The target is an ERCC4 domain-containing protein from Paenibacillus, or possibly one domain of it. The site is a stretch of beta strands with flanking loops and helices, where acidic side chains lie among aromatic and aliphatic ones. The binder is a 70-residue minibinder that lays two helices against this surface.

Target sequence: MNLFAVKLEGTRCGLIKSFLEDNYVCAGDPVVGDLETSGREDIRSTLAASGAYQEQELEEALSSLDAFVNVMQDGDYVLIADEEWVYLGDLGDYFYDGREENMKGGTAHRRGVTWLKSLPRSGVNSAVQALLASDKEVTRYSGVLPAARMDLWLADSSAGDGEAVHSPARVDEATIAEALAVLKAALHSPDAERRERAAAAILHYAR

Starting binder: GIREKIRELKAELNFLQKEMAKVEAKMEANAGSDDEALKSELARKKERYREKAQVTAKLIKEALIEYFNQ

Modelled complex:
Amino acid sequence: MNLFAVKLEGTRCGLIKSFLEDNYVCAGDPVVGDLETSGREDIRSTLAASGAYQEQELEEALSSLDAFVNVMQDGDYVLIADEEWVYLGDLGDYFYDGREENMKGGTAHRRGVTWLKSLPRSGVNSAVQALLASDKEVTRYSGVLPAARMDLWLADSSAGDGEAVHSPARVDEATIAEALAVLKAALHSPDAERRERAAAAILHYAR
Amino acid sequence: GIREKIRELKAELNFLQKEMAKVEAKMEANAGSDDEALKSELARKKERYREKAQVTAKLIKEALIEYFNQ
């Protein structure tokens, strides 16, 4: 079971309502047609035959399409985000919707999604923030994932430290965000001891 | 078991989404047509598939929550 982030840039942010209402997500360059039975090298050949790419652009397009079509599996998790919210979904299988509007709009390559939860973007853990900060259109999370309750893990400050020191969900996310804001302000205190304690607390929380 | 139910529901959702995409392609191919009866039939068929897909997605969500909570 894997977790992926699909980056929504430019006008694709306007599509989040459509993704949520119609239970899908899209990724990859729509220049090529249906890829349901295509392996990585088949996709590479199709992209090359289109004539639309230089070498580096082709590798980026291939990385996105291959990840979306072949690396993602039914039952993997996906994250999409706008400026304020992160949305967690359970991935279904790839399908192609090759209407001209979708080809032009970049939405022809799709996966069904069952949306599970939304969280404030400021409240997700540092591993998720790093995943969302990737410059790739489709990014696989490379760290350790929980066996259960991915929805709770997204906000779990202990994610990625490998130590189960504290119980999840003792403090709501609004309270955590307020506490972090106080600590961030303390980093600029004229008192060196206060700066050091605030830095230690933030690093401990981030672990 | 619940895992088999989830697999079956996901297969149904995938089928419905593929069928809806085929109907939408026919709607696009006929957008300039004077055949208003055909255009109405295609629109109704798309909406039926969309409604079924939404129900199926809701059932998947409910089954996933049950599975994760035991």

Nothing here has been tested at the bench; all structures and outcomes are model predictions.

At the start, the binder's first helix forms salt bridges from K10 to the target's D74 and D90, from K18 to E36, and from E24 to R99. Its second helix adds a bridge from R50 to the target's D22 and rests A57, I60, K61 and L64 against N23, T114, L116 and D90, respectively. Each mutant is made from the baseline, the best design up to that point, and compared with it.

Our calculations indicate that R50G is neutral toward complex formation. Glycine gives up the second helix's salt bridge to the target's D22 and makes no lasting contact of its own, while the binder's E28 stops leaning on the target's E100. This suggests that the bridge contributes little, as is common when a charge pair competes with water. The baseline keeps R50.

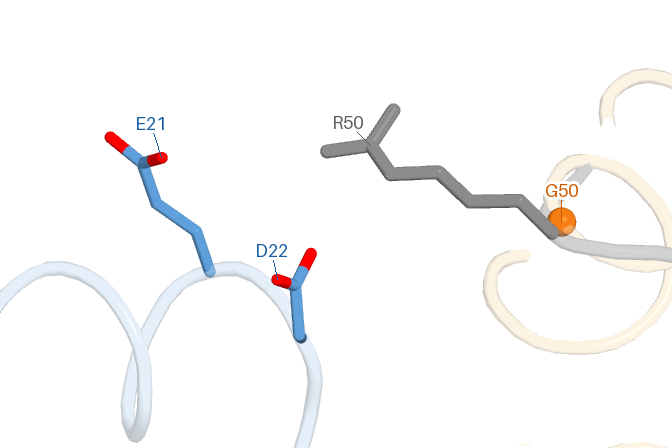
R50G beside the target's E21 and D22, with the old side chain gray, the new one orange and target residues blue. Here and below, any dashes link polar atoms that lie close in one sampled model; only those that persist from model to model count as bonds in the text.

L13Q appears, in the model, to boost binding greatly. The leucine, on the first helix, has no stable target contact, and the glutamine only grazes the target's N23. The gains lie elsewhere: the binder's K10 hydrogen-bonds to the backbone of L91, R50 forms a bridge to E21, and L64 reaches T114. A polar side chain may let the helices settle better on this rather polar surface, though its own contact hardly explains so large an effect. L13Q enters the baseline.

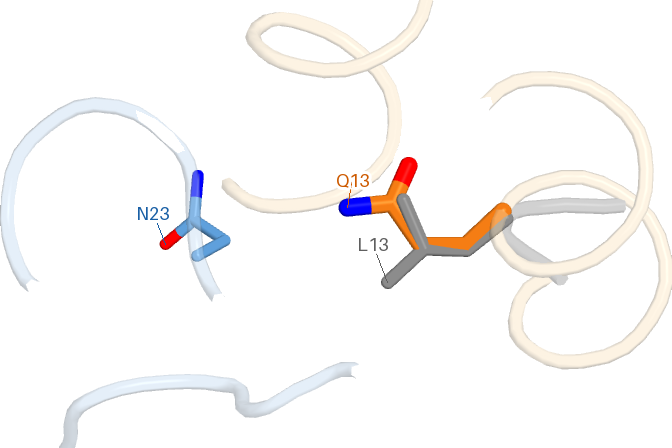
L13Q and the target's N23.

With Q17H, the predicted complex seems more tightly bound. The glutamine, one turn along the same helix, hydrogen-bonds to the backbone of the target's D22 and N23 and lies against F95. Histidine keeps the N23 bond and the F95 contact but drops the D22 bond, and the binder's N14 gains a contact with D93. An imidazole can hydrogen-bond while offering a flat face to an aromatic neighbor, which plausibly suits this spot. Q17H is carried forward.

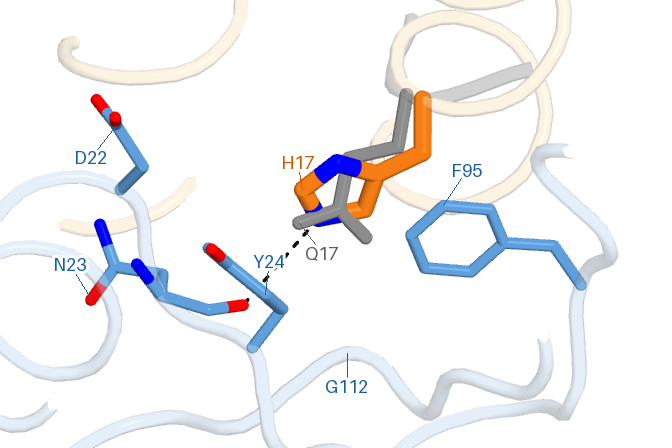
Q17H among the target's D22, N23, Y24, F95 and G112.

Once F68R is introduced, binding is expected to stay level with the baseline. Near the end of the second helix, the phenylalanine only brushes the target's Y77 and L116. Arginine forms a salt bridge with D151 but also presses against the target's R149, so attraction and repulsion may roughly cancel. F68 stays.

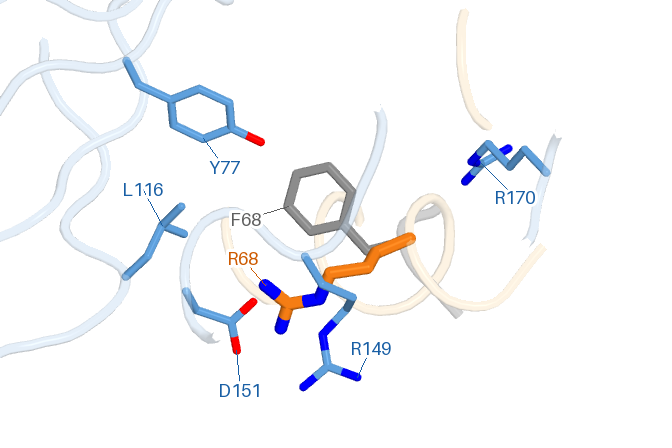
F68R with the target's Y77, L116, R149, D151 and R170.

K18Y is worth a look, because it severely impairs predicted binding. The lysine, on the first helix, pairs with the target's E36 while lying against F95. Tyrosine could in principle stack on that ring, but it cannot supply the positive charge. The model finds no reliable placement for this mutant, so the lost bridge is only a likely cause, and the change is dropped.

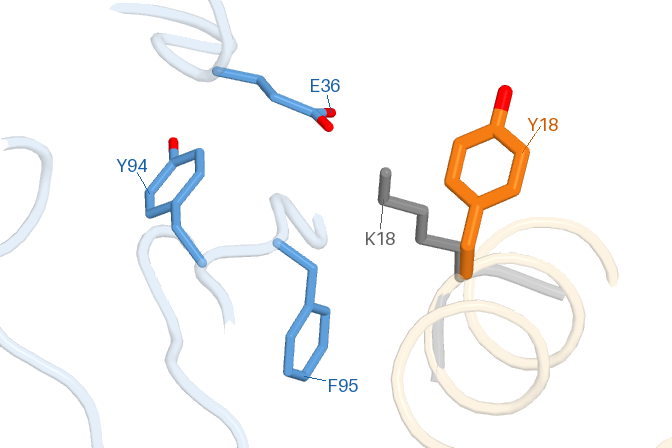
K18Y laid onto the earlier design's pose, near the target's E36, Y94 and F95.

The calculations indicate that K18E strongly disfavors complex formation. Again the binder cannot be placed with confidence. Glutamate would set a negative charge where lysine pairs with the target's E36, presumably turning attraction into repulsion. The baseline retains K18.

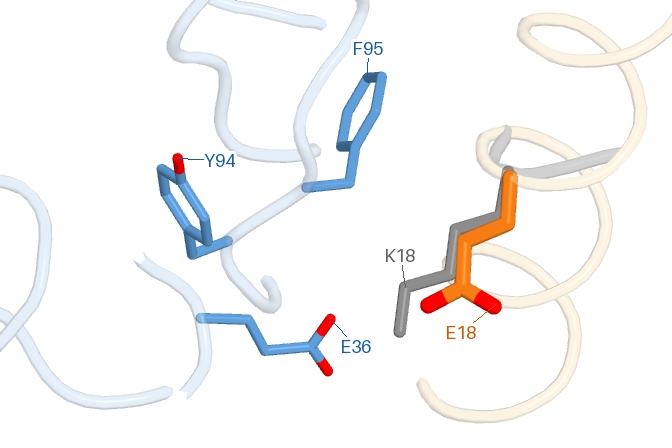
K18E superimposed on the earlier design's pose, with the target's E36, Y94 and F95.

In the modelling, H17L+L64I appears to compromise binding badly. Leucine at 17 cannot make histidine's hydrogen bond to the backbone of the target's N23. On the second helix, beta-branched isoleucine reshapes a side chain that sits against the target's D90 and T114. No dependable pose emerges, and either change or both could be responsible. Neither is kept.

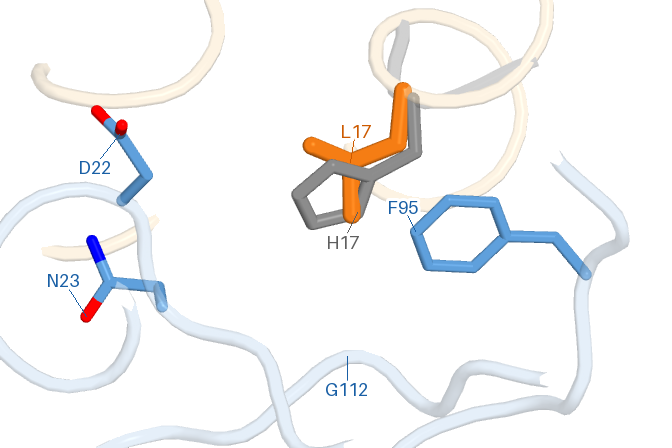
H17L laid onto the earlier design's pose, beside the target's D22, N23, F95 and G112.

With K61A, the computed complex seems far more loosely bound. This second-helix lysine rests against the target's T114, on a strand, and alanine is probably too short to reach it. The binder may need that reach, or the positive charge near an acidic target, but without a trustworthy pose we cannot tell. K61 remains.

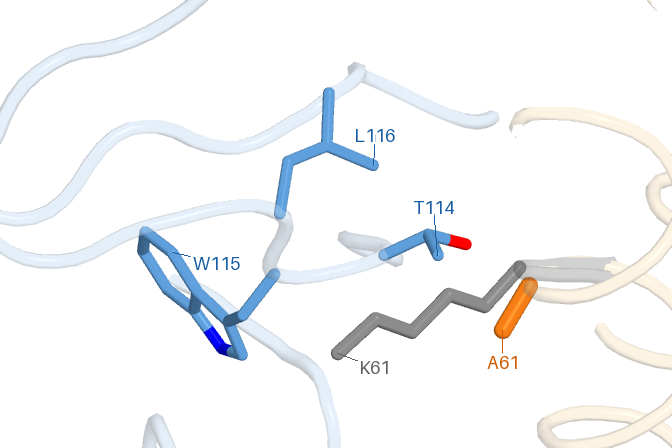
K61A placed on the earlier design's pose, with the target's T114, W115 and L116.

For the K18H mutant, binding is expected to fall far below the baseline. Histidine is shorter than lysine and mostly uncharged at neutral pH, and the model again gives no convincing arrangement. Tyrosine, glutamate and histidine all fare poorly here, which suggests that the target's E36 and F95 call for a positive tip on a long aliphatic stem. The change is discarded.

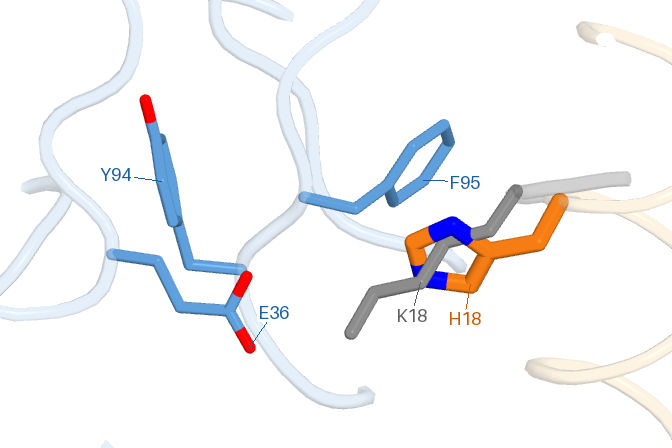
K18H and the target's E36, Y94 and F95.

K10F deserves a look, because it sharply weakens predicted binding. In the baseline, this first-helix lysine bridges the target's D74 and D90 and hydrogen-bonds to the backbone of L91. Phenylalanine can make none of those polar interactions and would put a nonpolar ring between two carboxylates. The mutant has no well-defined pose and is set aside.

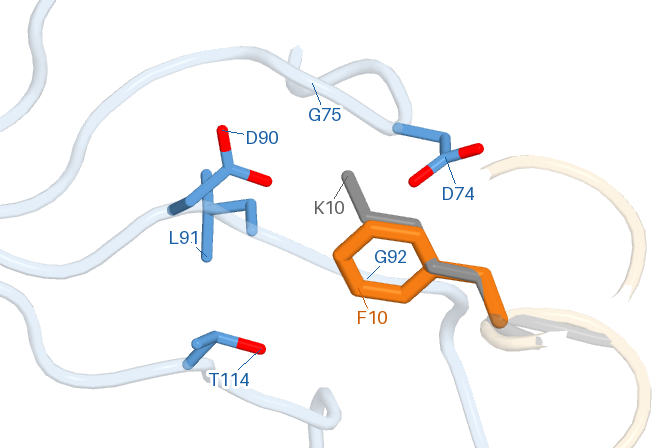
K10F laid onto the earlier design's pose, among the target's D74, G75, D90, L91, G92 and T114.

Our calculations indicate that K10I heavily disfavors complex formation. Isoleucine is smaller than phenylalanine, yet it too leaves the binder's position uncertain. Ring bulk alone is therefore an unlikely explanation; the shared problem is probably the loss of a charged hydrogen-bond donor beside the target's D74 and D90. The baseline is unchanged.

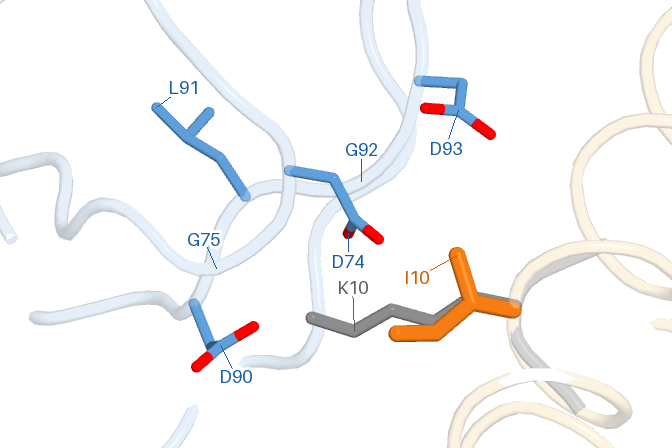
K10I superimposed on the earlier design's pose, near the target's D74, G75, D90, L91, G92 and D93.

By prediction, A57V appears to compromise binding. The alanine, on the second helix, touches the target's N23, and valine touches both N23 and T114. Over on the first helix, however, N14 loses its contact with the target's D93 and its hydrogen bond to the backbone of Y94. The extra bulk may act as a wedge, gaining a contact locally at the other helix's expense. A57 is retained.

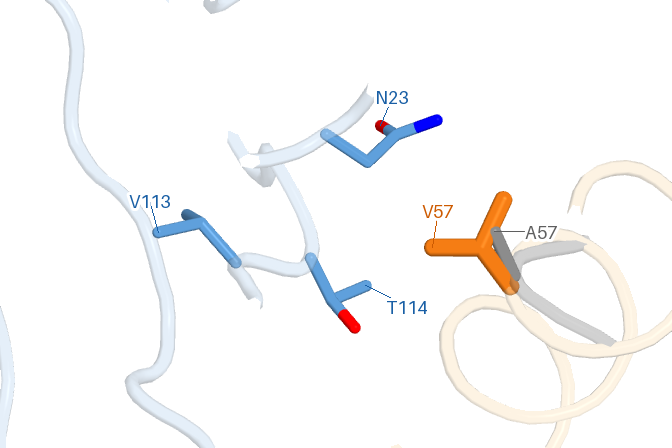
A57V with the old binder laid onto the new pose, beside the target's N23, V113 and T114.

With K10R+E24L, the modelled complex seems more tightly bound, and the pose shifts. Arginine keeps the salt bridge to the target's D90 and lies against D74 and G92, giving up lysine's D74 bridge and L91 backbone bond. Farther along the first helix, leucine keeps glutamate's contact with the target's R99, losing that salt bridge but also removing a negative charge close to D97.

In the new pose, the binder's Q13 hydrogen-bonds to T114, and N14 hydrogen-bonds to D74 and meets G92. The N14 bond to Y94, the A21 contact with D97 and the R50 bridge to D22 are lost. Relief of repulsion and a better seat on the strands could both contribute, but neither change can be credited alone. Both join the baseline.

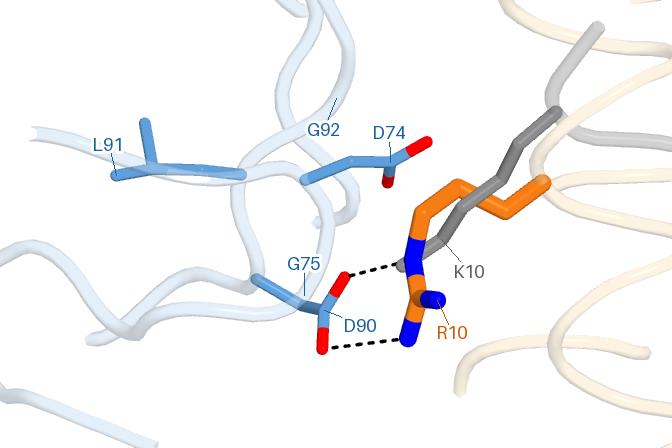
K10R among the target's D74, G75, D90, L91 and G92.

Once R10K+A21I is made, binding is expected to decrease relative to the baseline. Lysine recovers its bridges to both D74 and D90 and its L91 backbone bond, while isoleucine, midway along the first helix, sits against the target's F95 and D97, which alanine only skims. The pose moves: the binder's R50 regains D22, I60 meets T114 and L64 meets D90, but Q13 loses its T114 bond and N14 lets go of D74 and G92. Those lost interactions may matter more than the recovered bridges, though either change could be driving the shift. Neither is adopted.

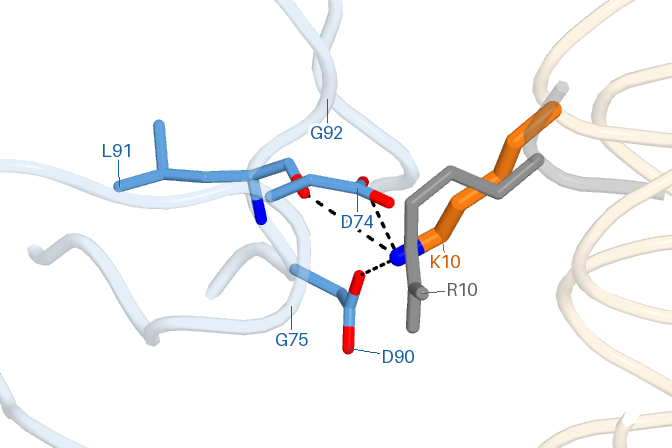
R10K with the target's D74, G75, D90, L91 and G92.

K61R+F68R merits a look, because it greatly impairs predicted binding. In this baseline, K61 lies against the target's L116 and hydrogen-bonds to its backbone, whereas arginine makes only glancing contacts there. F68 now rests on P146 and D151, and its replacement again bridges to D151 while crowding R149. As the pose shifts, the binder's R50 and Q54 gain polar contacts around the target's E21 to N23, but R10 and N14 leave G92, and Y49 leaves N23.

The earlier neutral result for F68R makes it tempting to blame K61R. That result came from a baseline in which F68 was scarcely engaged, however, so the question stays open. Both changes are dropped.

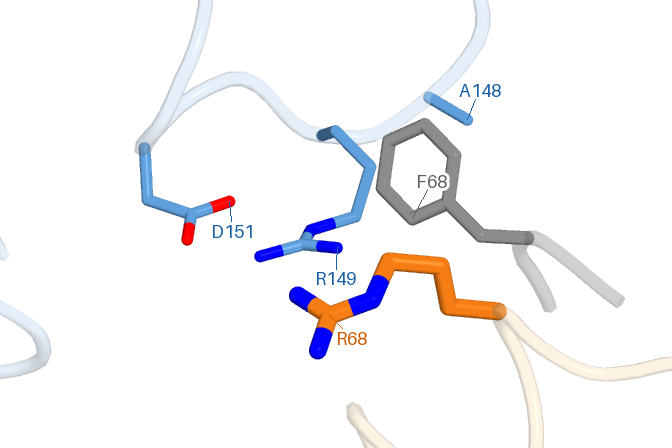
F68R with the old binder laid onto the new pose, near the target's A148, R149 and D151.

The calculations indicate that K46R strongly disfavors complex formation. This second-helix lysine only just reaches the target's D22, and arginine has no persistent contact. The binder shifts, bringing I60 to T114 and L64 to L116, while R10 and N14 again lose G92 and Y49 loses N23. The local contacts do not explain why so conservative a change costs so much. K46 stays.

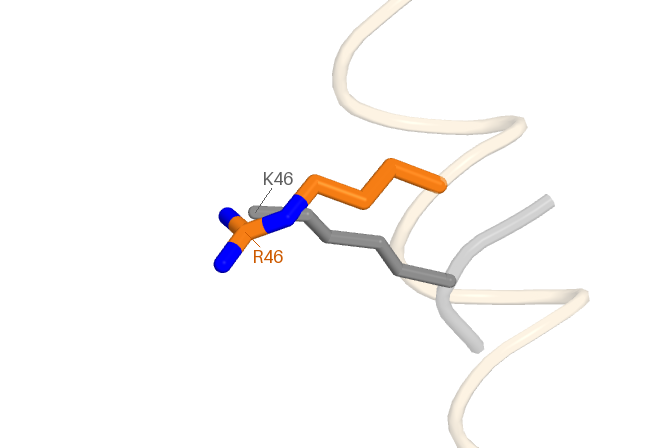
K46R with the old binder laid onto the new pose, with no target residue close enough to be drawn.

In the model, N14F+F68R appears to compromise binding severely. The first-helix asparagine hydrogen-bonds to the target's D74 and to both the side chain and backbone of D93, and it touches G92. Phenylalanine lies against D93 and F95 but can make none of those bonds. Arginine at 68 trades the ring's contacts with P146 and D151 for a D151 salt bridge.

The pose shifts, with the binder's Q13 and H17 reaching G112 and A21 reaching D97, while R10 loses G92, Y49 loses N23 and T56 loses T114. Stripping out the asparagine's hydrogen bonds is a plausible cause, but it cannot be separated from the change at 68. Neither is carried forward.

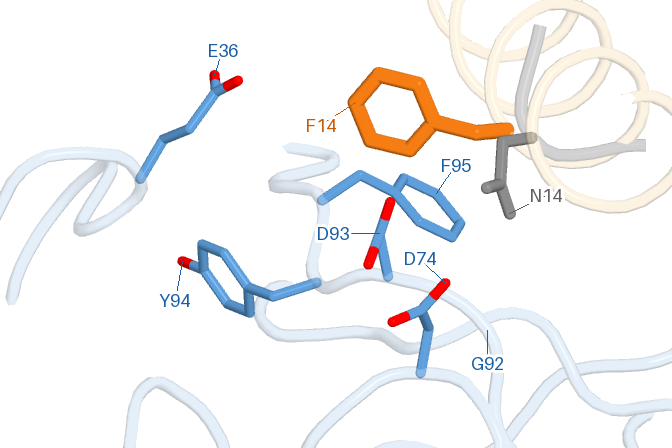
N14F among the target's E36, D74, G92, D93, Y94 and F95.

With R3K, the predicted complex seems much more loosely bound. Neither side chain, near the start of the first helix, holds a target contact. Even so the pose moves: the binder's H17, A21 and I60 gain G112, D97 and T114, while R10 and N14 lose G92 and Y49 loses N23. Nothing at position 3 accounts for this, although the recurring losses hint that the baseline's modelled pose is easily disturbed. R3 is kept.

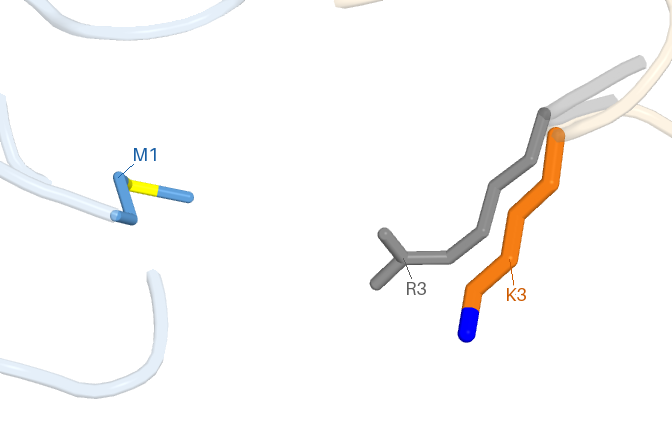
R3K and the target's M1.

The best design overall carries K10R+L13Q+Q17H+E24L. It is predicted to bind far better than the starting design, and its interface is modelled with confidence.

Final binder: GIREKIRELRAEQNFLHKEMAKVLAKMEANAGSDDEALKSELARKKERYREKAQVTAKLIKEALIEYFNQ

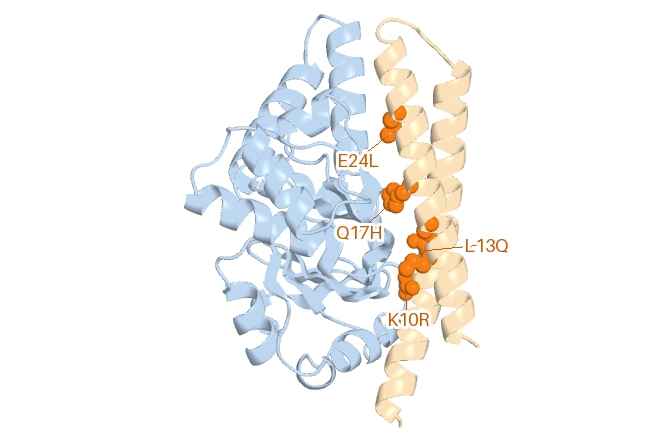
The whole final complex, with the target pale blue, the binder pale orange and the side chains that differ from the start as orange spheres.

On the binder's first helix, the predictions favor a positive side chain at 10 facing the target's D74 and D90, arginine in the best design, and lysine at 18 against E36 and F95. Between them they favor glutamine at 13, which bonds to T114, asparagine at 14 for D74 and D93, and histidine at 17 for the N23 backbone and F95. Leucine at 24 sits well against R99, although it was tried only alongside K10R.

On the second helix, they favor a small residue at 57 and lysine at 61 against the target's L116. The binder's Y49 and T56 meet N23 and T114, and the largely nonpolar I60, L64, I65 and F68 cover the surface around L116, Y77, L154 and P146, though these positions are mostly untested individually.

The predictions argue against removing the positive charge at 10 or 18, enlarging 57 or trimming 61. They also warn against pursuing salt bridges for their own sake, since the one from R50 to the target's D22 seems dispensable and the one from R68 to D151 brings no gain. Even conservative swaps at 3 and 46 are disfavored, so any further change should be checked for whether R10 and N14 stay seated at the target's G92.